The target is a copper amine oxidase-like N-terminal domain-containing protein from Bacillota.

Target sequence: MKNTINLMKEVVKNRYSIEELEELRKISDELKEQNEDIIVIPVENISTNKDIKFDTPPVIKEGRTLIPVRALTQGFGAEVEWKSEEKKVTITKGDKEIVLYLDNKTATVNGEKVELEVPSTAYNNRTYVPLRFIIENLGLKIDYDEDTGLIEIDDEDDKDIDNKDNDDDVDNVEDIKEDDSQE

Starting binder sequence: NEFDQDEFDKLSDRQQVRAVRQANPEQAKLMRIYLFAMKIKTGSPYYARLYRLIKRRERAIRRAQ

Here is the predicted structure of the unmutated complex.
Amino acid sequence: MKNTINLMKEVVKNRYSIEELEELRKISDELKEQNEDIIVIPVENISTNKDIKFDTPPVIKEGRTLIPVRALTQGFGAEVEWKSEEKKVTITKGDKEIVLYLDNKTATVNGEKVELEVPSTAYNNRTYVPLRFIIENLGLKIDYDEDTGLIEIDDEDDKDIDNKDNDDDVDNVEDIKEDDSQE
Amino acid sequence: NEFDQDEFDKLSDRQQVRAVRQANPEQAKLMRIYLFAMKIKTGSPYYARLYRLIKRRERAIRRAQ
């Protein structure tokens, strides 16, 4: 168990240079010093089927994970527009639109008003958005493993798996009876 | 019945597929983590396939509970 978790974290960390990891450590220290009400998440605890690199670490505030909004543009096909006068973040992917306002629990999803549990917030001049809210309303899946501390974001769903030609190959496991007889 | 990645690595491809399909809940969680790590590390279509299979197995486990 622990060796497998450590392997995963090292694989994720290897996406970063030594210089990038040192800068993330400095930012983490600054965030902790300046914000007593947050927990900073090591970047190796966020995994996805996309090659996403954080330039500032995610955080937990009031039991909710917030991520830098820039991460959404790197691997999920989301576009992000920031309008400073309105303190407004618009996130679009396909036919989905999410509008958030800094320090405000009011948001919209395709024009329908919703209320967030934790608002989007700026930390160290970086805009952070509520991860679960965004991922779920973009049609993505999120898995958080409380035992390991890993957060997994996946943009594949069951329908994509069902469209693979290899479903019959998966069902042919019974044809490997010869391997069982060698034991 | 904890997942042992060293023992898993010794299995043939067919034996690995069987192990994924037969994983119990505790094994499946660790297998998912390992297979995702190997998918990322190697870029291999094989590990991408095993990763999709373990996720299917985990869904089947949840449906049975």

All structures and effects on binding described here were computed with a model, and none was measured.

The first variant, Q15H/K41I, was predicted to bind worse than the starting design. Gln15, in the binder's second helix, had no lasting contact with the target, whereas Lys41, in the third, lay against the target's Val11. The variant could not be placed reliably, so its contacts are unknown. Isoleucine might seem a natural partner for valine, but it branches close to the backbone and may lack the reach of lysine. The starting design remained the template, the sequence on which the next substitutions were made.

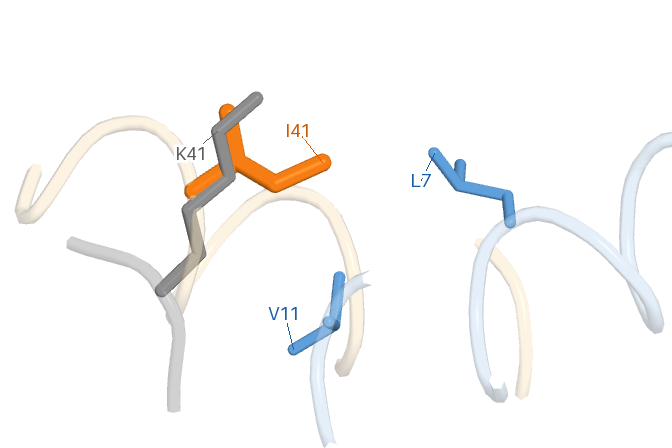
K41I near the target's Leu7 and Val11, with the old side chain in gray, the new one in orange and target residues in blue. The close-ups each come from a single predicted structure, whose polar contacts are dashed; the text goes by what most predictions agree on, which may be fewer bonds.

With R14D/I40M, the modelled interaction was essentially unchanged, and the template stayed. Met40 rested on the target's Val11 as Ile40 had, which suggests some latitude in hydrophobic shape there. Arg14 had only grazed the target's Asp175, and its replacement brought a negative charge near Asp171. The binder shifted and its Arg52 found a salt bridge to the target's Asp165, so gains and losses may have cancelled.

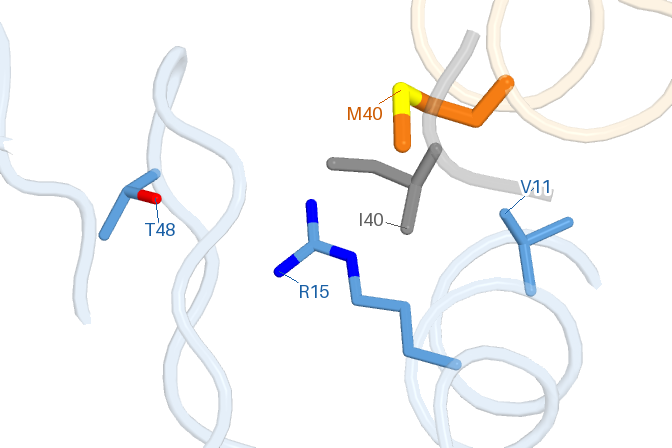
I40M with the target's Val11, Arg15 and Thr48.

A37D/R59H weakened the modelled interaction and was dropped. The binder's Ala37 had sat against Leu7 and Met8 on the target's N-terminal helix, and its Arg59, in the fourth helix, had paired with the target's Asp158. No dependable complex emerged. A carboxylate is costly to bury among hydrophobic groups, and a mostly neutral histidine is a poor stand-in for arginine in a salt bridge, so either substitution could have been responsible.

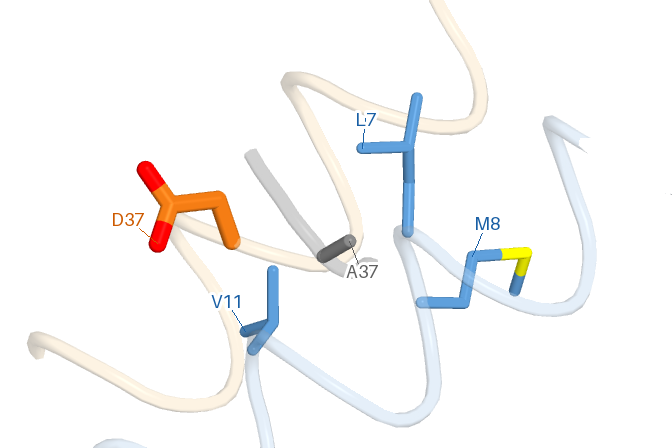
A37D with the target's Leu7, Met8 and Val11.

Q5H/K55R was predicted to bind better and became the template. In the binder's first helix, Gln5 had hydrogen-bonded to the target's Thr4. His5 kept that bond and also lay against Asn3 and Leu7, plausibly because a flat ring offers more packing surface than an amide. Arg55 preserved the salt bridge from Lys55 to the target's Asp154, although it approached the like-charged Lys141. As the binder resettled, its Arg59 met the target's Ile161 and its Ala37 drew away from Leu7. The new contacts point toward His5, but the two substitutions were not separated.

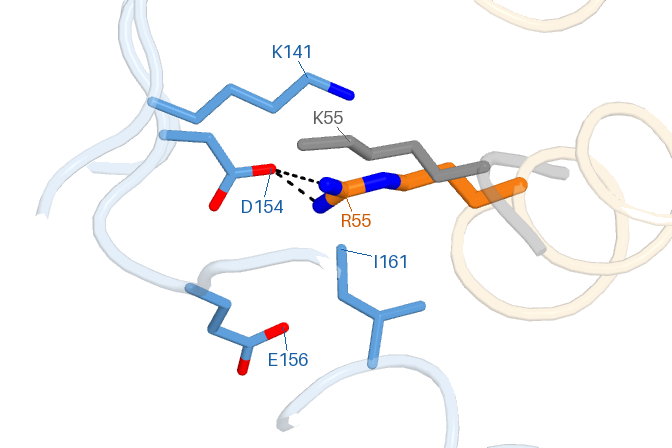
K55R with the target's Lys141, Asp154, Glu156 and Ile161.

D6E/Q15E made no appreciable difference to predicted binding and was not retained. The binder's Asp6 had merely brushed the target's Asn3, and Glu6 held no contact at all. Position 15 stayed clear of the target with either side chain, so both sites appeared peripheral.

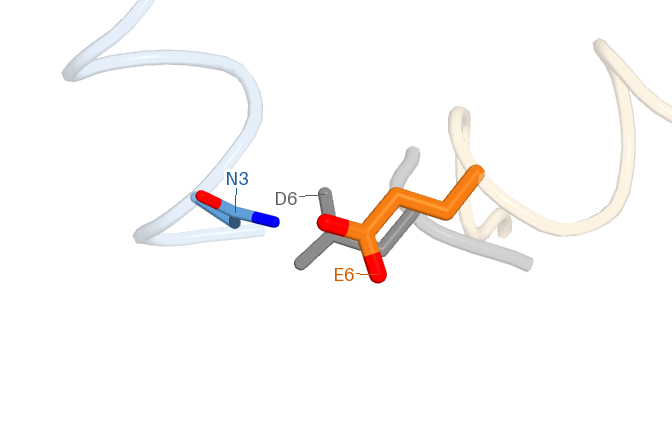
D6E beside the target's Asn3.

D13P/R55K also left the modelled interaction about where it was, and the template stood. Neither aspartate nor proline at binder position 13 engaged the target. The restored Lys55 still paired with the target's Asp154, without crowding Lys141, and in the shifted complex the binder's Arg52 took over Ile161 from Arg59. Either basic residue therefore seemed serviceable at 55, which hints that the earlier gain owed more to His5.

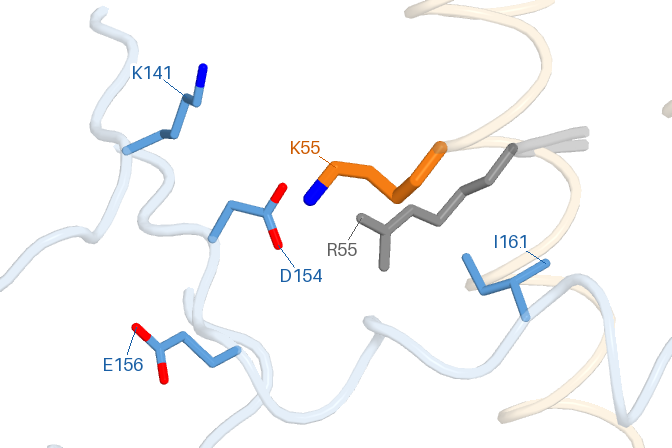
R55K with the target's Lys141, Asp154, Glu156 and Ile161.

The single substitution A37V was predicted to bind far worse and was discarded. In the template, the methyl group of the binder's Ala37 fitted against the target's Met8 and Val11. With valine, the model found no convincing arrangement of the two chains. Since valine is also hydrophobic, the likely problem was shape: the helices seem to approach too closely here for a branched side chain, and valine is a poorer helix former besides.

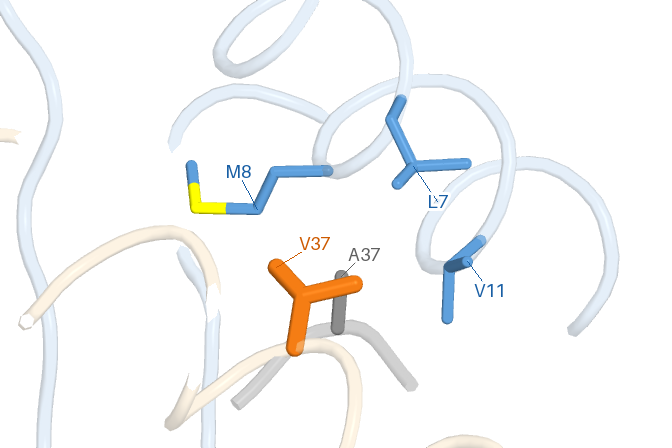
A37V with the target's Leu7, Met8 and Val11.

For D13E/K29R, predicted binding held level, so neither substitution was kept. Binder position 13 again stayed away from the target. Arg29, in the third helix, reproduced the salt bridges that Lys29 had made to the target's Asp145 and Asp147, suggesting that this acidic patch accepts either kind of positive charge. Small rearrangements elsewhere, including the binder's Phe36 reaching the target's Asp154, brought no net benefit.

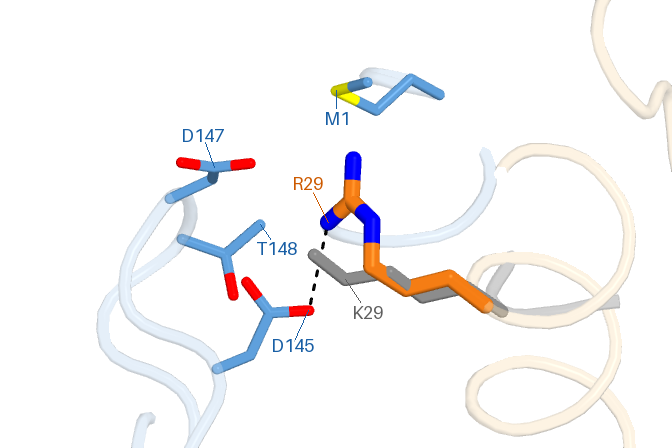
K29R with the target's Met1, Asp145, Asp147 and Thr148.

The modelled interaction became much weaker with R18L/A37L, which was set aside. The binder's Arg18 had no persistent target partner, while Ala37 occupied the close approach to the target's Met8 and Val11. The variant gave no trustworthy complex. R18L cannot be cleared, but aspartate, valine and leucine at 37 had now all accompanied losses. Leucine is comfortable in a helix, so lack of room is the simplest shared explanation.

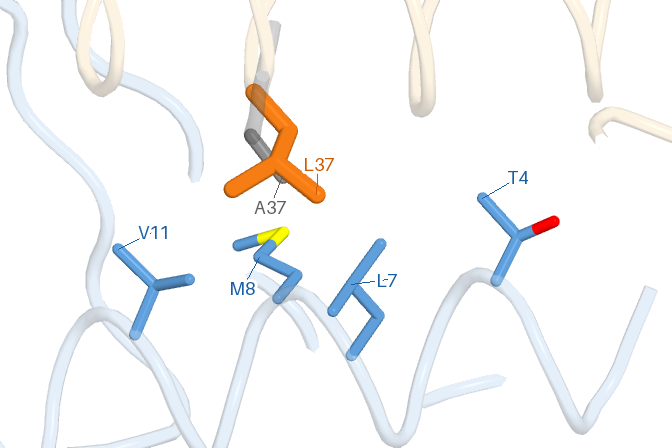
A37L with the target's Thr4, Leu7, Met8 and Val11.

K29D/K41D was likewise predicted to bind far worse, leaving the template in place. Reversing the charge at binder position 29 would turn the salt bridges to the target's Asp145 and Asp147 into repulsion. At 41, aspartate would remove the long aliphatic stem that had touched the target's Val11. Both are plausible causes, and the position of the variant was too uncertain to distinguish them.

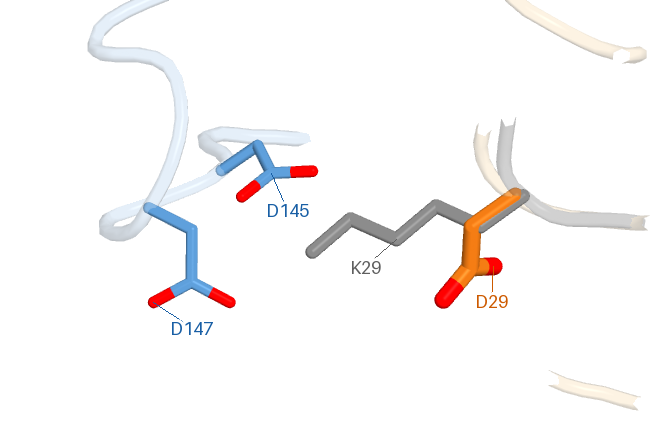
K29D near the target's Asp145 and Asp147, with the variant laid onto the earlier design's pose.

H5T/I33F sharply weakened the modelled interaction and was not carried forward. The binder's His5 had contacted the target's Asn3, Thr4 and Leu7, and its Ile33 had nestled against Thr4 and Met8. No reliable placement was obtained for the variant. Threonine may be too short to replace the histidine ring, and phenylalanine too bulky for the space that isoleucine filled, though their shares of the loss are unknown.

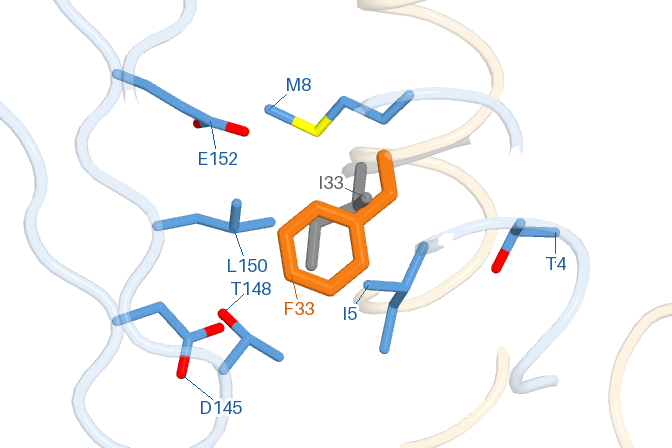
I33F among the target's Thr4, Ile5, Met8, Asp145, Thr148, Leu150 and Glu152.

R21Y/I40V was predicted to bind worse and was dropped. The binder's Arg21 had scarcely reached Val170 in the target's acidic tail, whereas Tyr21 lay against both Val170 and Val173. Val40 still touched the target's Val11. The binder moved, however, so that its Phe36 lost the target's Ser47 and its Arg62 came near the like-charged Lys141. Perhaps the smaller valine supported the main interface less well, or the tyrosine pulled the binder out of register. Either way, extra contact with the tail did not compensate.

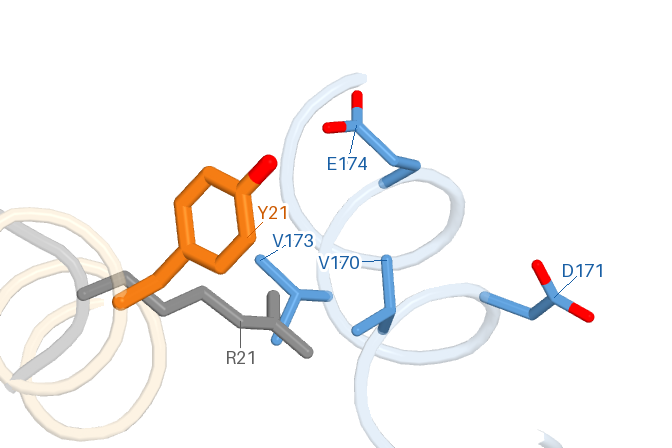
R21Y with the target's Val170, Asp171, Val173 and Glu174.

With Q15D/K41L the modelled interaction got weaker, and the template was again kept. Binder position 15 remained out of contact, while Leu41 failed to hold the contact that Lys41 had made with the target's Val11. Every variant replacing Lys41 had lost ground, consistent with a preference for a long, flexible, basic side chain, although each had carried a second substitution.

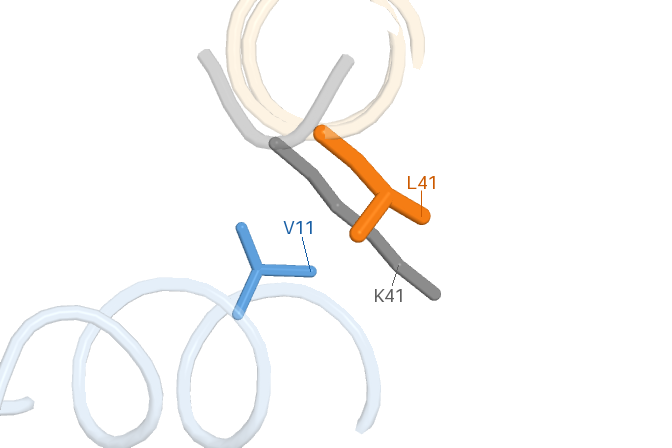
K41L beside the target's Val11.

R56N had little effect on predicted binding and was not adopted. In the binder's fourth helix, Arg56 had only skimmed the target's Asp167, and Asn56 formed a hydrogen bond to Asp165. The accompanying shift cost the binder's Arg59 its contact with the target's Ile161 and brought its Arg62 near Lys141. A hydrogen bond at the rim, where water competes, may have been worth too little to outweigh those changes.

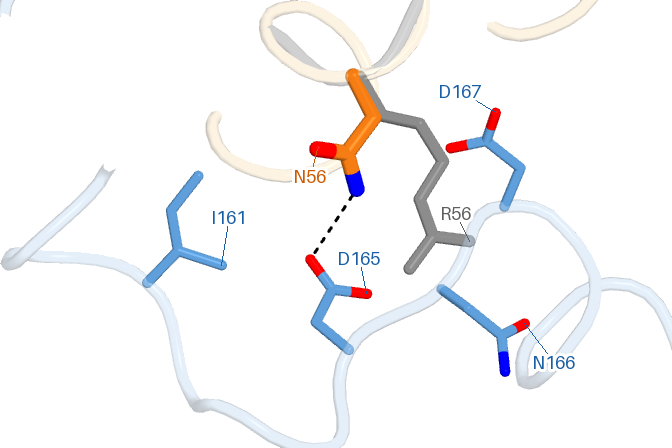
R56N with the target's Ile161, Asp165, Asn166 and Asp167, with the old binder laid onto the new pose.

H5P/Q15E was predicted to bind worse and was discarded. Pro5 made only glancing contact with the target's Thr4, giving up the hydrogen bond and the packing against Asn3 and Leu7 that histidine had provided. Glu15 was again out of contact and had already appeared in a neutral variant. Position 5 was thus the likelier cause, and proline may also have disturbed the binder's first helix.

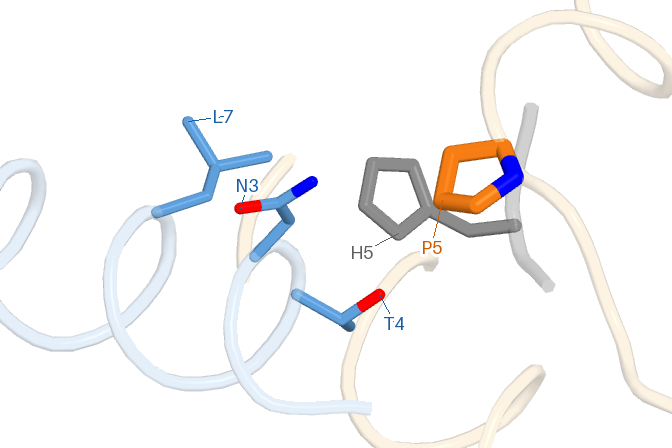
H5P with the target's Asn3, Thr4 and Leu7.

D13P/Y51R strengthened the modelled interaction and became the new template. In the binder's fourth helix, Tyr51 had hydrogen-bonded to the target's Asp154. Arg51 instead formed salt bridges with both Glu152 and Asp154, a good match of charge to this acidic strand. Pro13 touched the target's Lys177, which Asp13 had not. Elsewhere, the binder's Ile33 reached Leu150, its Ile40 reached Met8 and its Arg52 paired with Glu156. Because D13P had earlier appeared in a neutral variant, Arg51 is the more probable source of the gain, though it was never tried alone.

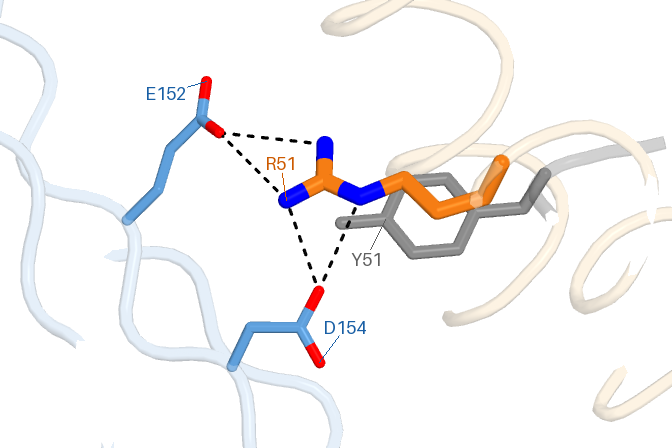
Y51R with the target's Glu152 and Asp154.

E58L was predicted to bind better and was carried forward. Neither glutamate nor leucine at this position in the binder's fourth helix held a target contact, so direct contacts do not explain the result. Removing a negative charge may have helped against so acidic a target, or leucine may have steadied the helix. The binder shifted, with its Lys29, Arg32 and Tyr34 now packing against the target's Asp145, Asp143 and Thr4, respectively. Its Arg55 gave up the salt bridge to Asp154, and its Tyr46 left the target's Ile176.

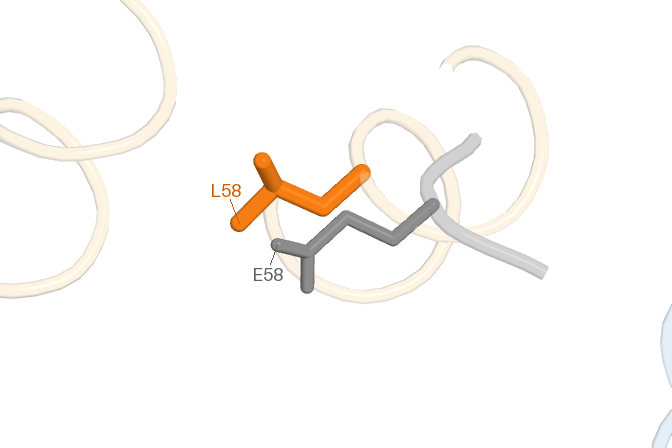
E58L, with no target residue close enough to be drawn.

That variant was the best of the run. It carried Q5H/D13P/Y51R/K55R/E58L, gave a confidently modelled interface and was predicted to bind far better than the starting design.

Final binder sequence: NEFDHDEFDKLSPRQQVRAVRQANPEQAKLMRIYLFAMKIKTGSPYYARLRRLIRRRLRAIRRAQ

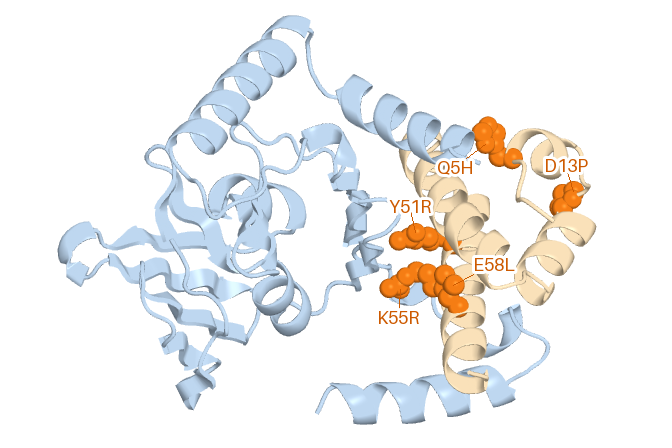
The final complex, with the target in pale blue, the binder in pale orange and the side chains that differ from the start as orange spheres.

Taken together, the predictions favored a closely fitted hydrophobic face against the target's N-terminal helix, supplied mainly by the binder's third helix. Ile33 lay against the target's Thr4, Met8, Thr148 and Leu150, Tyr34 against Thr4 and Leu7, and Phe36 between Met8 and the strands carrying Ser47, Thr48, Glu152 and Asp154. Binder position 37 did best as a small alanine, and 40 as isoleucine or methionine against Val11. At 5, histidine offered both packing and a hydrogen bond to the target's Thr4.

Beside that face, the predictions favored long basic side chains toward the target's acidic strands. The binder's Lys29 paired with Asp145, Arg32 with Glu152, Lys39 with Asp154, Arg51 with Asp143 and Glu152, and Arg55 with Asp143. Lysine and arginine appeared interchangeable at 29 and 55, and leucine was preferred to glutamate at the noncontacting position 58.

The clearest thing to avoid was anything larger than alanine at binder position 37. On the evidence of paired substitutions, the predictions also argued against an acid at 29, phenylalanine at 33, threonine or proline at 5, and replacing Lys41, even though that lysine was not among the final contacts. New contacts with the target's acidic tail brought no consistent predicted benefit.